User: A phenylalanine on one helix of my target sits among side chains from both chains of an antibody Fv. The target is a helix-turn-helix domain-containing protein from Desulfovibrionaceae.

Target: MSNSLEKIGSKIRKVRTSNNLSQQRMAELAGISYKYLGEIERGQVNLSVEILLKISNALHVDPSEILAKENTEQDNLFRAKFLLSELSEQDIKRAIDLLEVLKKHS

Starting Fv: VH: QVQLQESGPGLVKPSQTLSLTCSFSGFPFTLYDTAIGWIRQPSGKGLEWLAHILVDDETDYNPSLKSRLTISKDTSKNQVSLKITSVTAADTAVYFCARLFIIMLVFLSWGQGTLVTVSS VL: DIQMTQSTSSLSASVGDRVTITCRASQSDNDKVNWYQQKPGKAVKLLIYWNEYLMSGVPSRFSGSGSGTDYTLTISSLQQEDFATYFCQQADSLPLTFGQGTKLEIK

The two are predicted to dock like this:
């Protein structure tokens, strides 16, 4: 039970920070208190389905993406963000070129 | 180039407050994808995560130590500080600061560490 | 909380040996395990993130594998500079936890 809440809270935090949102801004968007969001992300409270839906709506994700034990598509997006964050400005330009080539062929 | 450097008192007496400072450079601390964290290592033992702080002052603390820990930052100085209250000999350790990429929970860059000894 | 256990605290090996270091998670962490190298007087170095991905600049003789709860770091042909202490860390959820470390020593 508590491990599940810790995993859900960690996922919420990862999705929020990947969208470059502060806890305060996210709490405003979800209509919950800043303190309560912090407790949720640390796995310290048992969130209701209503609260999960408010959070999911504010993050523009399906609740299943937060509840999923494993989500390969989301993990690939997080890893892509990490790889881009480690590139030089010169290599960012190269990465954009490669992505445009891929998009043309998909 | 990414650099992190810890500074601390070296020696602290039991029951006092241990204060540590991490000075960092070479990466932006302006986005929510990065945190600065503290990890400690008692002599001959493993690593223990203590706390981390994000750009908007969001914090996470190791729950086993939370009542004694305070992490804070001074963005204008590129510094992050950790305080540990009511120290005992069990708090003797090498203390590291490190850059954490929060969405993957990976410690990318570490300082070299600073030894703090708690002794009468 | 997910606890990480490195059951071997030290390991003796010779240059050229293939070395494996093991780590066990107390429950599934979705293969989110990172590996670090520590040498005395040096900053701790990230080798592998999320079980299998090698950090840029880390030699290809290092690899990570495993799934579920059982993970290994492999050094395919041990070099003199590889004598160090190695830590695993679970990266699935807070609180962040590390294994106790495995010290790799010259035989």
């Amino acid at each position: 039970m508590s491990n599940s809440l810790e995993k859900i809270g960690s996922k919420i935090r990862k999705v929020r920070t990947s969208n470059n949102l502060s806890q305060q801004r996210m709490a405003e968007l979800a209509g919950i208190s800043y303190k309560y969001l912090g407790e949720i992300e640390r796995g310290q409270v048992n969130l209701s389905v209503e609260i999960l839906l408010k959070i999911s709506n504010a993050l523009h994700v399906d609740p299943s993406e937060i509840l999923a034990k494993e989500n390969t598509e989301q993990d690939n997006l997080f890893r892509a963000k990490f790889l881009l964050s480690e590139l030089s400005e010169q290599d960012i330009k190269r990465a954009i070129d490669l992505l445009e080539v891929l998009k043309k062929h998909s | 180039q990414v650099q992190l450097q810890e500074s601390g008192p070296g020696l602290v007496k039991p029951s006092q407050t241990l204060s540590l400072t991490c000075s960092f450079s070479g990466f932006p601390f302006t986005l929510y994808d990065t945190a600065i964290g503290w990890i400690r290592q008692p002599s001959g033992k493993g690593l223990e995560w203590l706390a981390h702080i994000l750009v908007d002052d969001e914090t996470d603390y190791n729950p086993s130590l939370k009542s004694r820990l305070t992490i804070s930052k001074d963005t204008s100085k590129n510094q992050v500080s950790l305080k540990i209250t009511s120290v005992t000999a069990a708090d003797t350790a090498v203390y590291f600061c490190a850059r954490l990429f929060i969405i993957m929970l990976v410690f990318l860059s570490w300082g070299q560490g600073t030894l703090v000894t708690v002794s009468s | 909380d997910i606890q990480m256990t490195q059951s071997t605290s030290s390991l003796s090996a010779s240059v050229g040996d293939r070395v494996t270091i093991t780590c066990r998670a107390s429950q599934s962490d979705n293969d989110k395990v990172n590996w670090y190298q520590q040498k005395p007087g040096k900053a701790v170095k990230l080798l592998i993130y999320w079980n299998e991905y090698l950090m840029s600049g880390v030699p290809s003789r290092f690899s990570g594998s495993g799934s579920g709860t059982d993970y290994t770091l492999t050094i395919s042909s041990l070099q003199q500079e590889d004598f160090a202490t190695y830590f695993c860390q679970q990266a699935d959820s807070l609180p962040l936890t590390f294994g106790q470390g495995t010290k790799l020593e010259i035989k």

What surrounds that phenylalanine?

Advisor: Target F82 meets heavy F101, M104 and L108 from CDR-H3, plus light Y49 and M55, numbering each chain sequentially. All structures and binding effects here are computed, and none has been checked by experiment.

User: What does light W50→I do?

Advisor: It is predicted to weaken binding greatly. The CDR-L2 tryptophan rests against target D75 and F78, and isoleucine probably cannot replace its broad ring. The variant has no reliable pose, so its contacts are unknown.

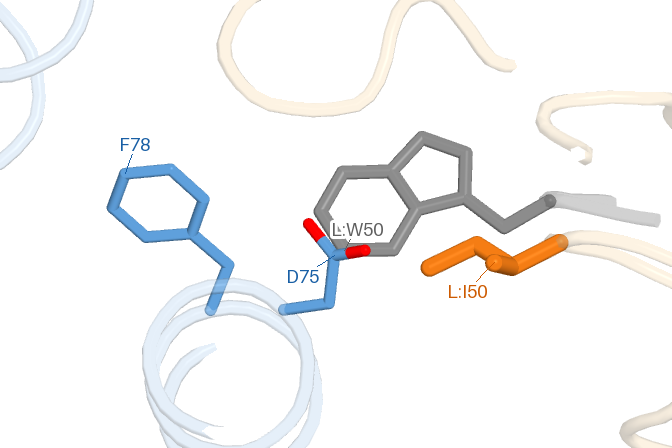
Light W50→I, with the old side chain gray, the new one orange, and target D75 and F78 blue. Each close-up shows one of several predicted models, with close polar atoms joined by dashes; a bond that most other predictions lack is treated as absent in the text.

User: And heavy M104→Y?

Advisor: Predicted affinity decreases sharply. Methionine lies against target R79 and F82, where a flexible chain may fit better than a rigid ring, though the tyrosine cannot be placed with confidence.

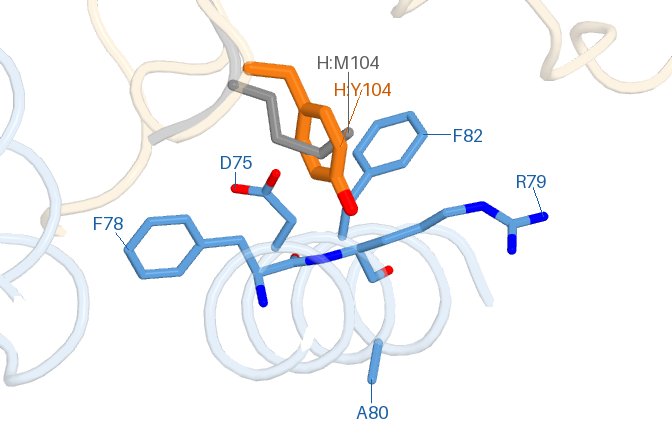
Heavy M104→Y, overlaid on the earlier pose, near target F78, R79 and F82.

User: What about heavy I103→D?

Advisor: This is predicted to weaken binding. The CDR-H3 isoleucine touches target T17, S18, F78 and K81. Aspartate's placement is uncertain, but burying a charge beside F78 is plausibly costly.

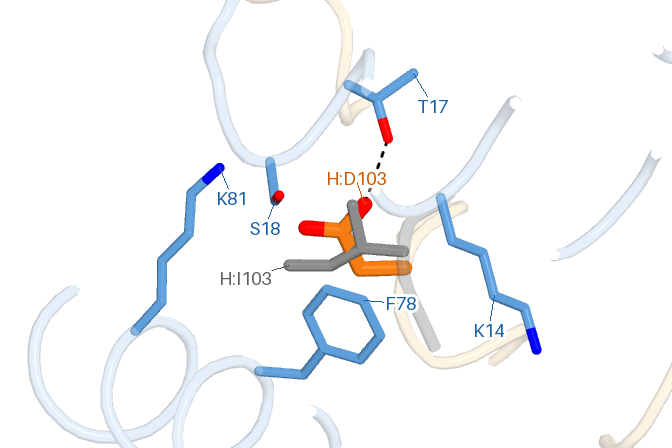
Heavy I103→D beside target T17, S18, F78 and K81.

User: How do light Y49→P and S93→N fare together?

Advisor: Predicted affinity falls steeply. The framework tyrosine hydrogen-bonds to target R79 and leans on R79 and F82, while the CDR-L3 serine touches target K7. Proline would forfeit the tyrosine's ring and hydroxyl, but no dependable pose emerges, and the mutations' effects cannot be separated.

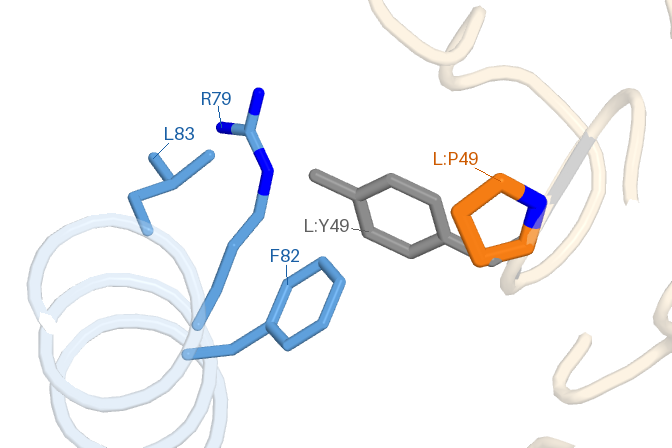
Light Y49→P, overlaid on the earlier pose, near target R79, F82 and L83.

User: And heavy I103→P?

Advisor: It is predicted to strengthen binding greatly, making this the best design so far. Proline keeps target T17, S18 and F78 while giving up K81. Heavy M104 now reaches target F78, and heavy D33 meets target T17. The ring may hold the loop in a shape suited to this surface.

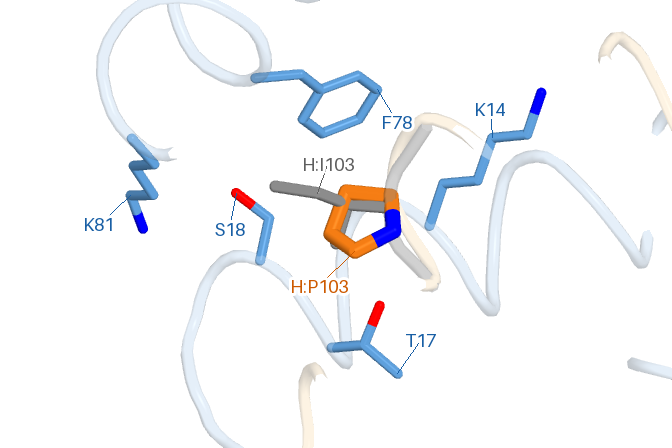
Heavy I103→P beside target T17, S18, F78 and K81.

User: Building on that, what does heavy I102→T do?

Advisor: Predicted affinity decreases. Isoleucine lies against target R13 and T17, whereas threonine hydrogen-bonds to T17, and heavy D33 and P103 lose their contact with it. The new bond apparently does not repay the lost packing.

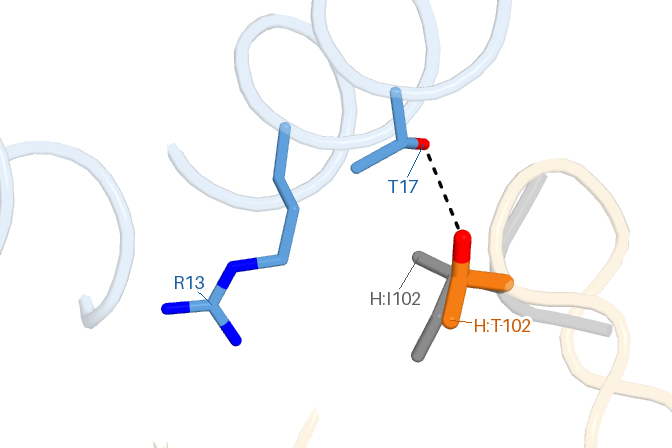
Heavy I102→T beside target R13 and T17.

User: What about heavy D33→S with heavy P103→V?

Advisor: The pair is predicted to weaken binding substantially. In CDR-H1, serine only grazes target T17, which aspartate contacts. Valine keeps proline's partners, but heavy I102, M104 and L105 lose target R13, F78 and K14, respectively. That fits a role for proline in shaping the loop, although either mutation could contribute.

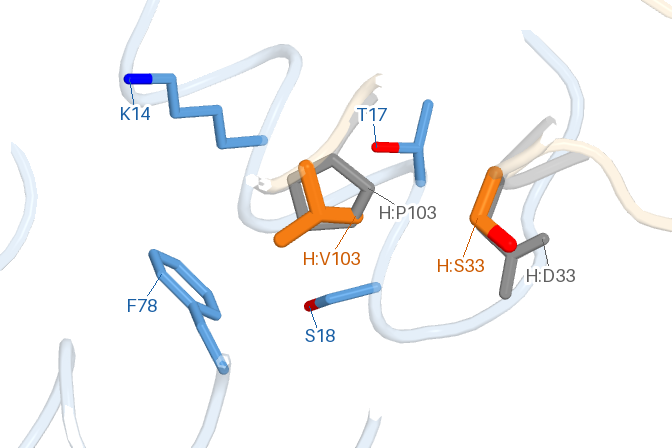
Heavy P103→V and D33→S near target K14, T17, S18 and F78.

User: And light Y49→D?

Advisor: Predicted affinity drops sharply. Aspartate forms a salt bridge with target R79 but loses the tyrosine's packing against R79 and F82, and heavy D56 loses target S22 and Q23. Covering this patch seems to matter more than matching its charge.

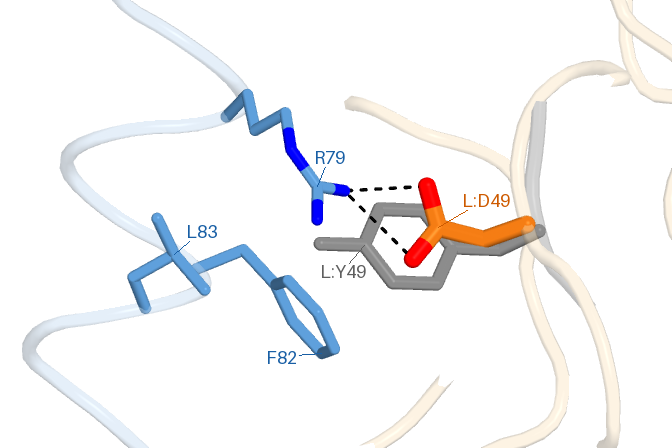
Light Y49→D beside target R79, F82 and L83.

User: What happens with heavy L108→P?

Advisor: Predicted affinity increases, and this variant becomes the best design so far. Proline retains leucine's contact with target F82 and adds E86. Heavy V106 also reaches target F82 and heavy F101 gains target K81, although heavy D56 loses target S22 and Q23. CDR-H3 may settle more closely against the helix.

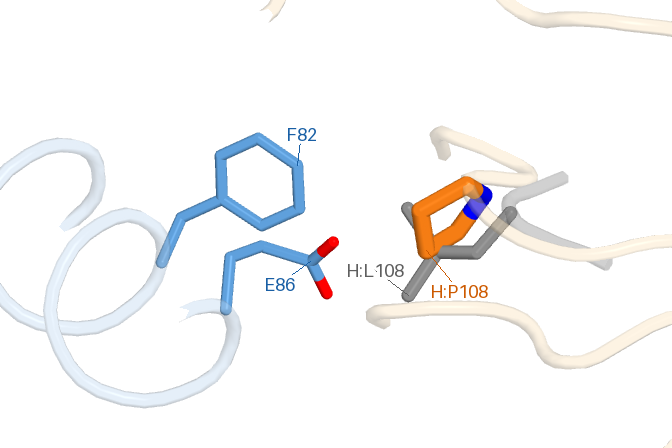
Heavy L108→P beside target F82 and E86.

User: And heavy E58→Y?

Advisor: It is predicted to weaken binding. The CDR-H2 glutamate forms salt bridges with target R13 and R16, despite lying near target E41. Tyrosine instead packs and hydrogen-bonds with target R13, Q23 and R42. These arginines appear to prefer a negative partner.

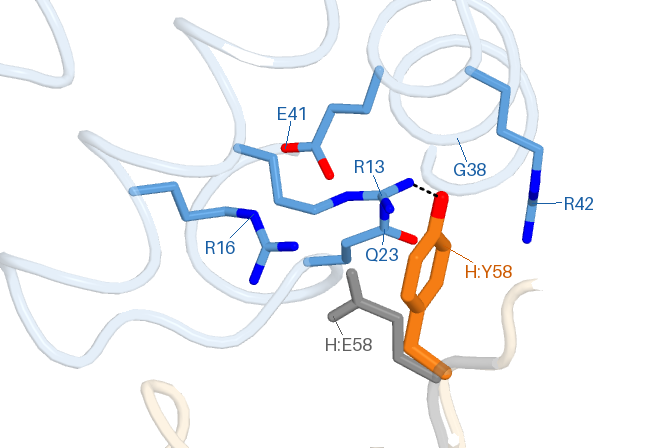
Heavy E58→Y among target R13, R16, Q23, E41 and R42.

User: What about heavy L31→T with light D31→I?

Advisor: Together they are predicted to strengthen binding, and both carry forward in the best design so far. Threonine sits against target N20, which leucine only brushes. In CDR-L1, isoleucine hardly reaches target K7 but removes a negative charge near target E70. That loop also trades contacts: light D29 gains a salt bridge with target K69 as light N30 lets go of it. This variant alone cannot apportion the credit.

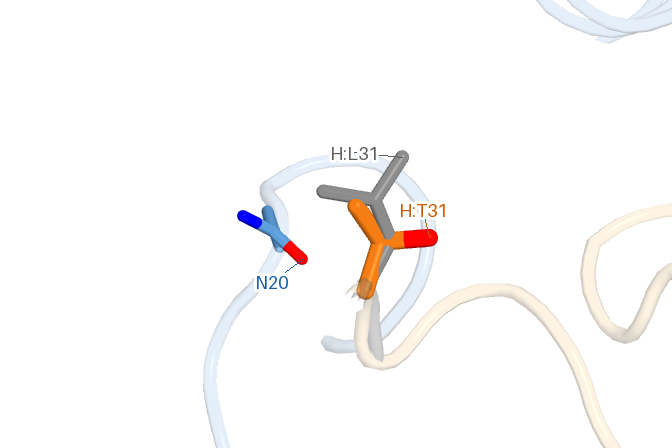
Heavy L31→T beside target N20.

User: What if heavy T31→L restores the leucine?

Advisor: Predicted affinity is about the same, though contact with target N20 fades. This points to light D31→I as the source of the previous gain, perhaps through relief of charge repulsion. The best design so far keeps threonine.

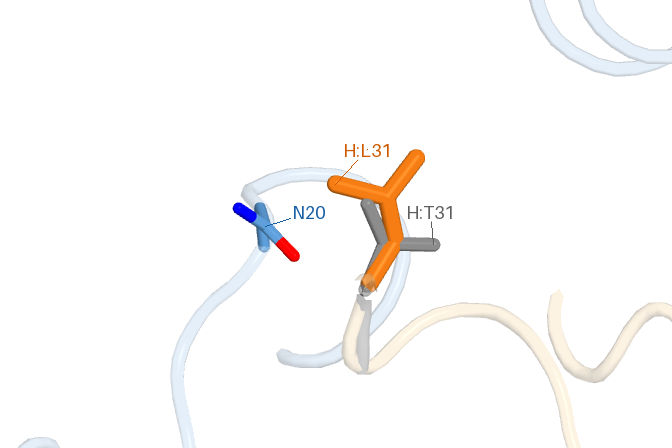
Heavy T31→L beside target N20.

User: And heavy T31→N with heavy L105→N?

Advisor: Predicted binding is essentially unchanged, and neither is kept. Heavy N31 still meets target N20, while heavy N105 loses most of leucine's contact with target K14. Heavy E58 also loses its salt bridge to target R13, so the contacts do not readily explain this tolerance.

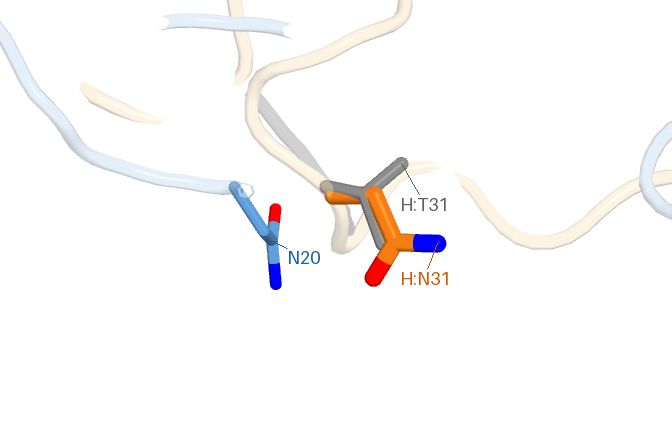
Heavy T31→N beside target N20.

User: What does heavy F101→N do?

Advisor: It leaves predicted affinity roughly level, so phenylalanine stays. Asparagine keeps target F82 but loses K81, suggesting that an aromatic ring is dispensable here.

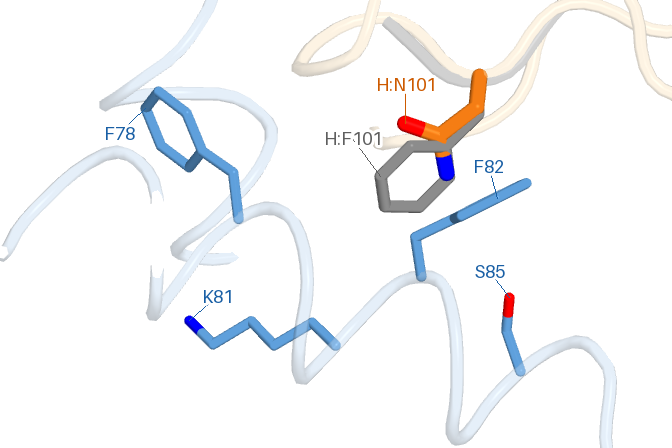
Heavy F101→N near target F78, K81, F82 and S85.

User: And heavy P103→A?

Advisor: Predicted affinity decreases. Alanine still touches target F78 but loses T17 and S18. It probably offers too little surface and too little restraint on the backbone.

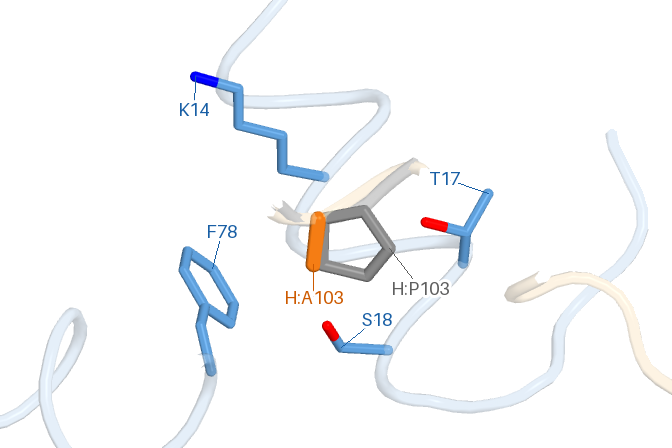
Heavy P103→A near target K14, T17, S18 and F78.

User: Which design comes out best overall?

Advisor: The variant carrying heavy L31→T, I103→P and L108→P with light D31→I, which is predicted to bind far more strongly than the start.

Its sequence: VH: QVQLQESGPGLVKPSQTLSLTCSFSGFPFTTYDTAIGWIRQPSGKGLEWLAHILVDDETDYNPSLKSRLTISKDTSKNQVSLKITSVTAADTAVYFCARLFIPMLVFPSWGQGTLVTVSS VL: DIQMTQSTSSLSASVGDRVTITCRASQSDNIKVNWYQQKPGKAVKLLIYWNEYLMSGVPSRFSGSGSGTDYTLTISSLQQEDFATYFCQQADSLPLTFGQGTKLEIK

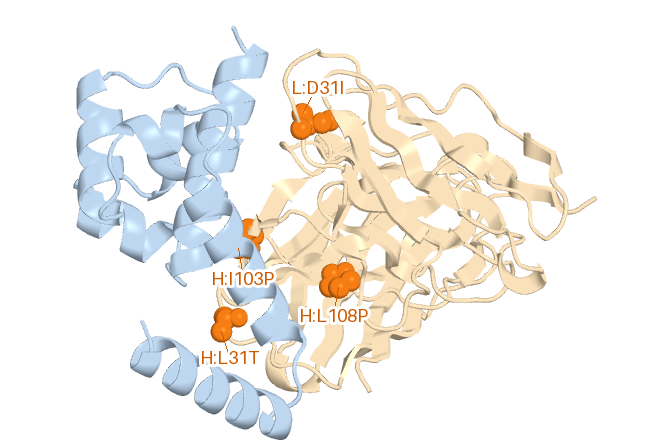
The final complex, with the target pale blue, the binder pale orange and side chains that differ from the start as orange spheres.

User: So what does this target want from a binder?

Advisor: The predictions favor close, largely nonpolar packing over target F78, R79 and F82, supplied by aromatic light Y49 and W50 and flexible heavy M104. In CDR-H3, they favor proline at heavy 103 and 108, and a hydrophobic side chain at heavy 102 against target R13 and T17. Around this patch, they prefer an acid at heavy 58, facing target R13 and R16, and an uncharged residue at light 31, where aspartate lies near target E70. Heavy 31, 101 and 105 appear more tolerant.

They argue against a tyrosine at heavy 104, an acid or a very small residue at heavy 103, and trading packing for a polar bond at light 49 or heavy 102.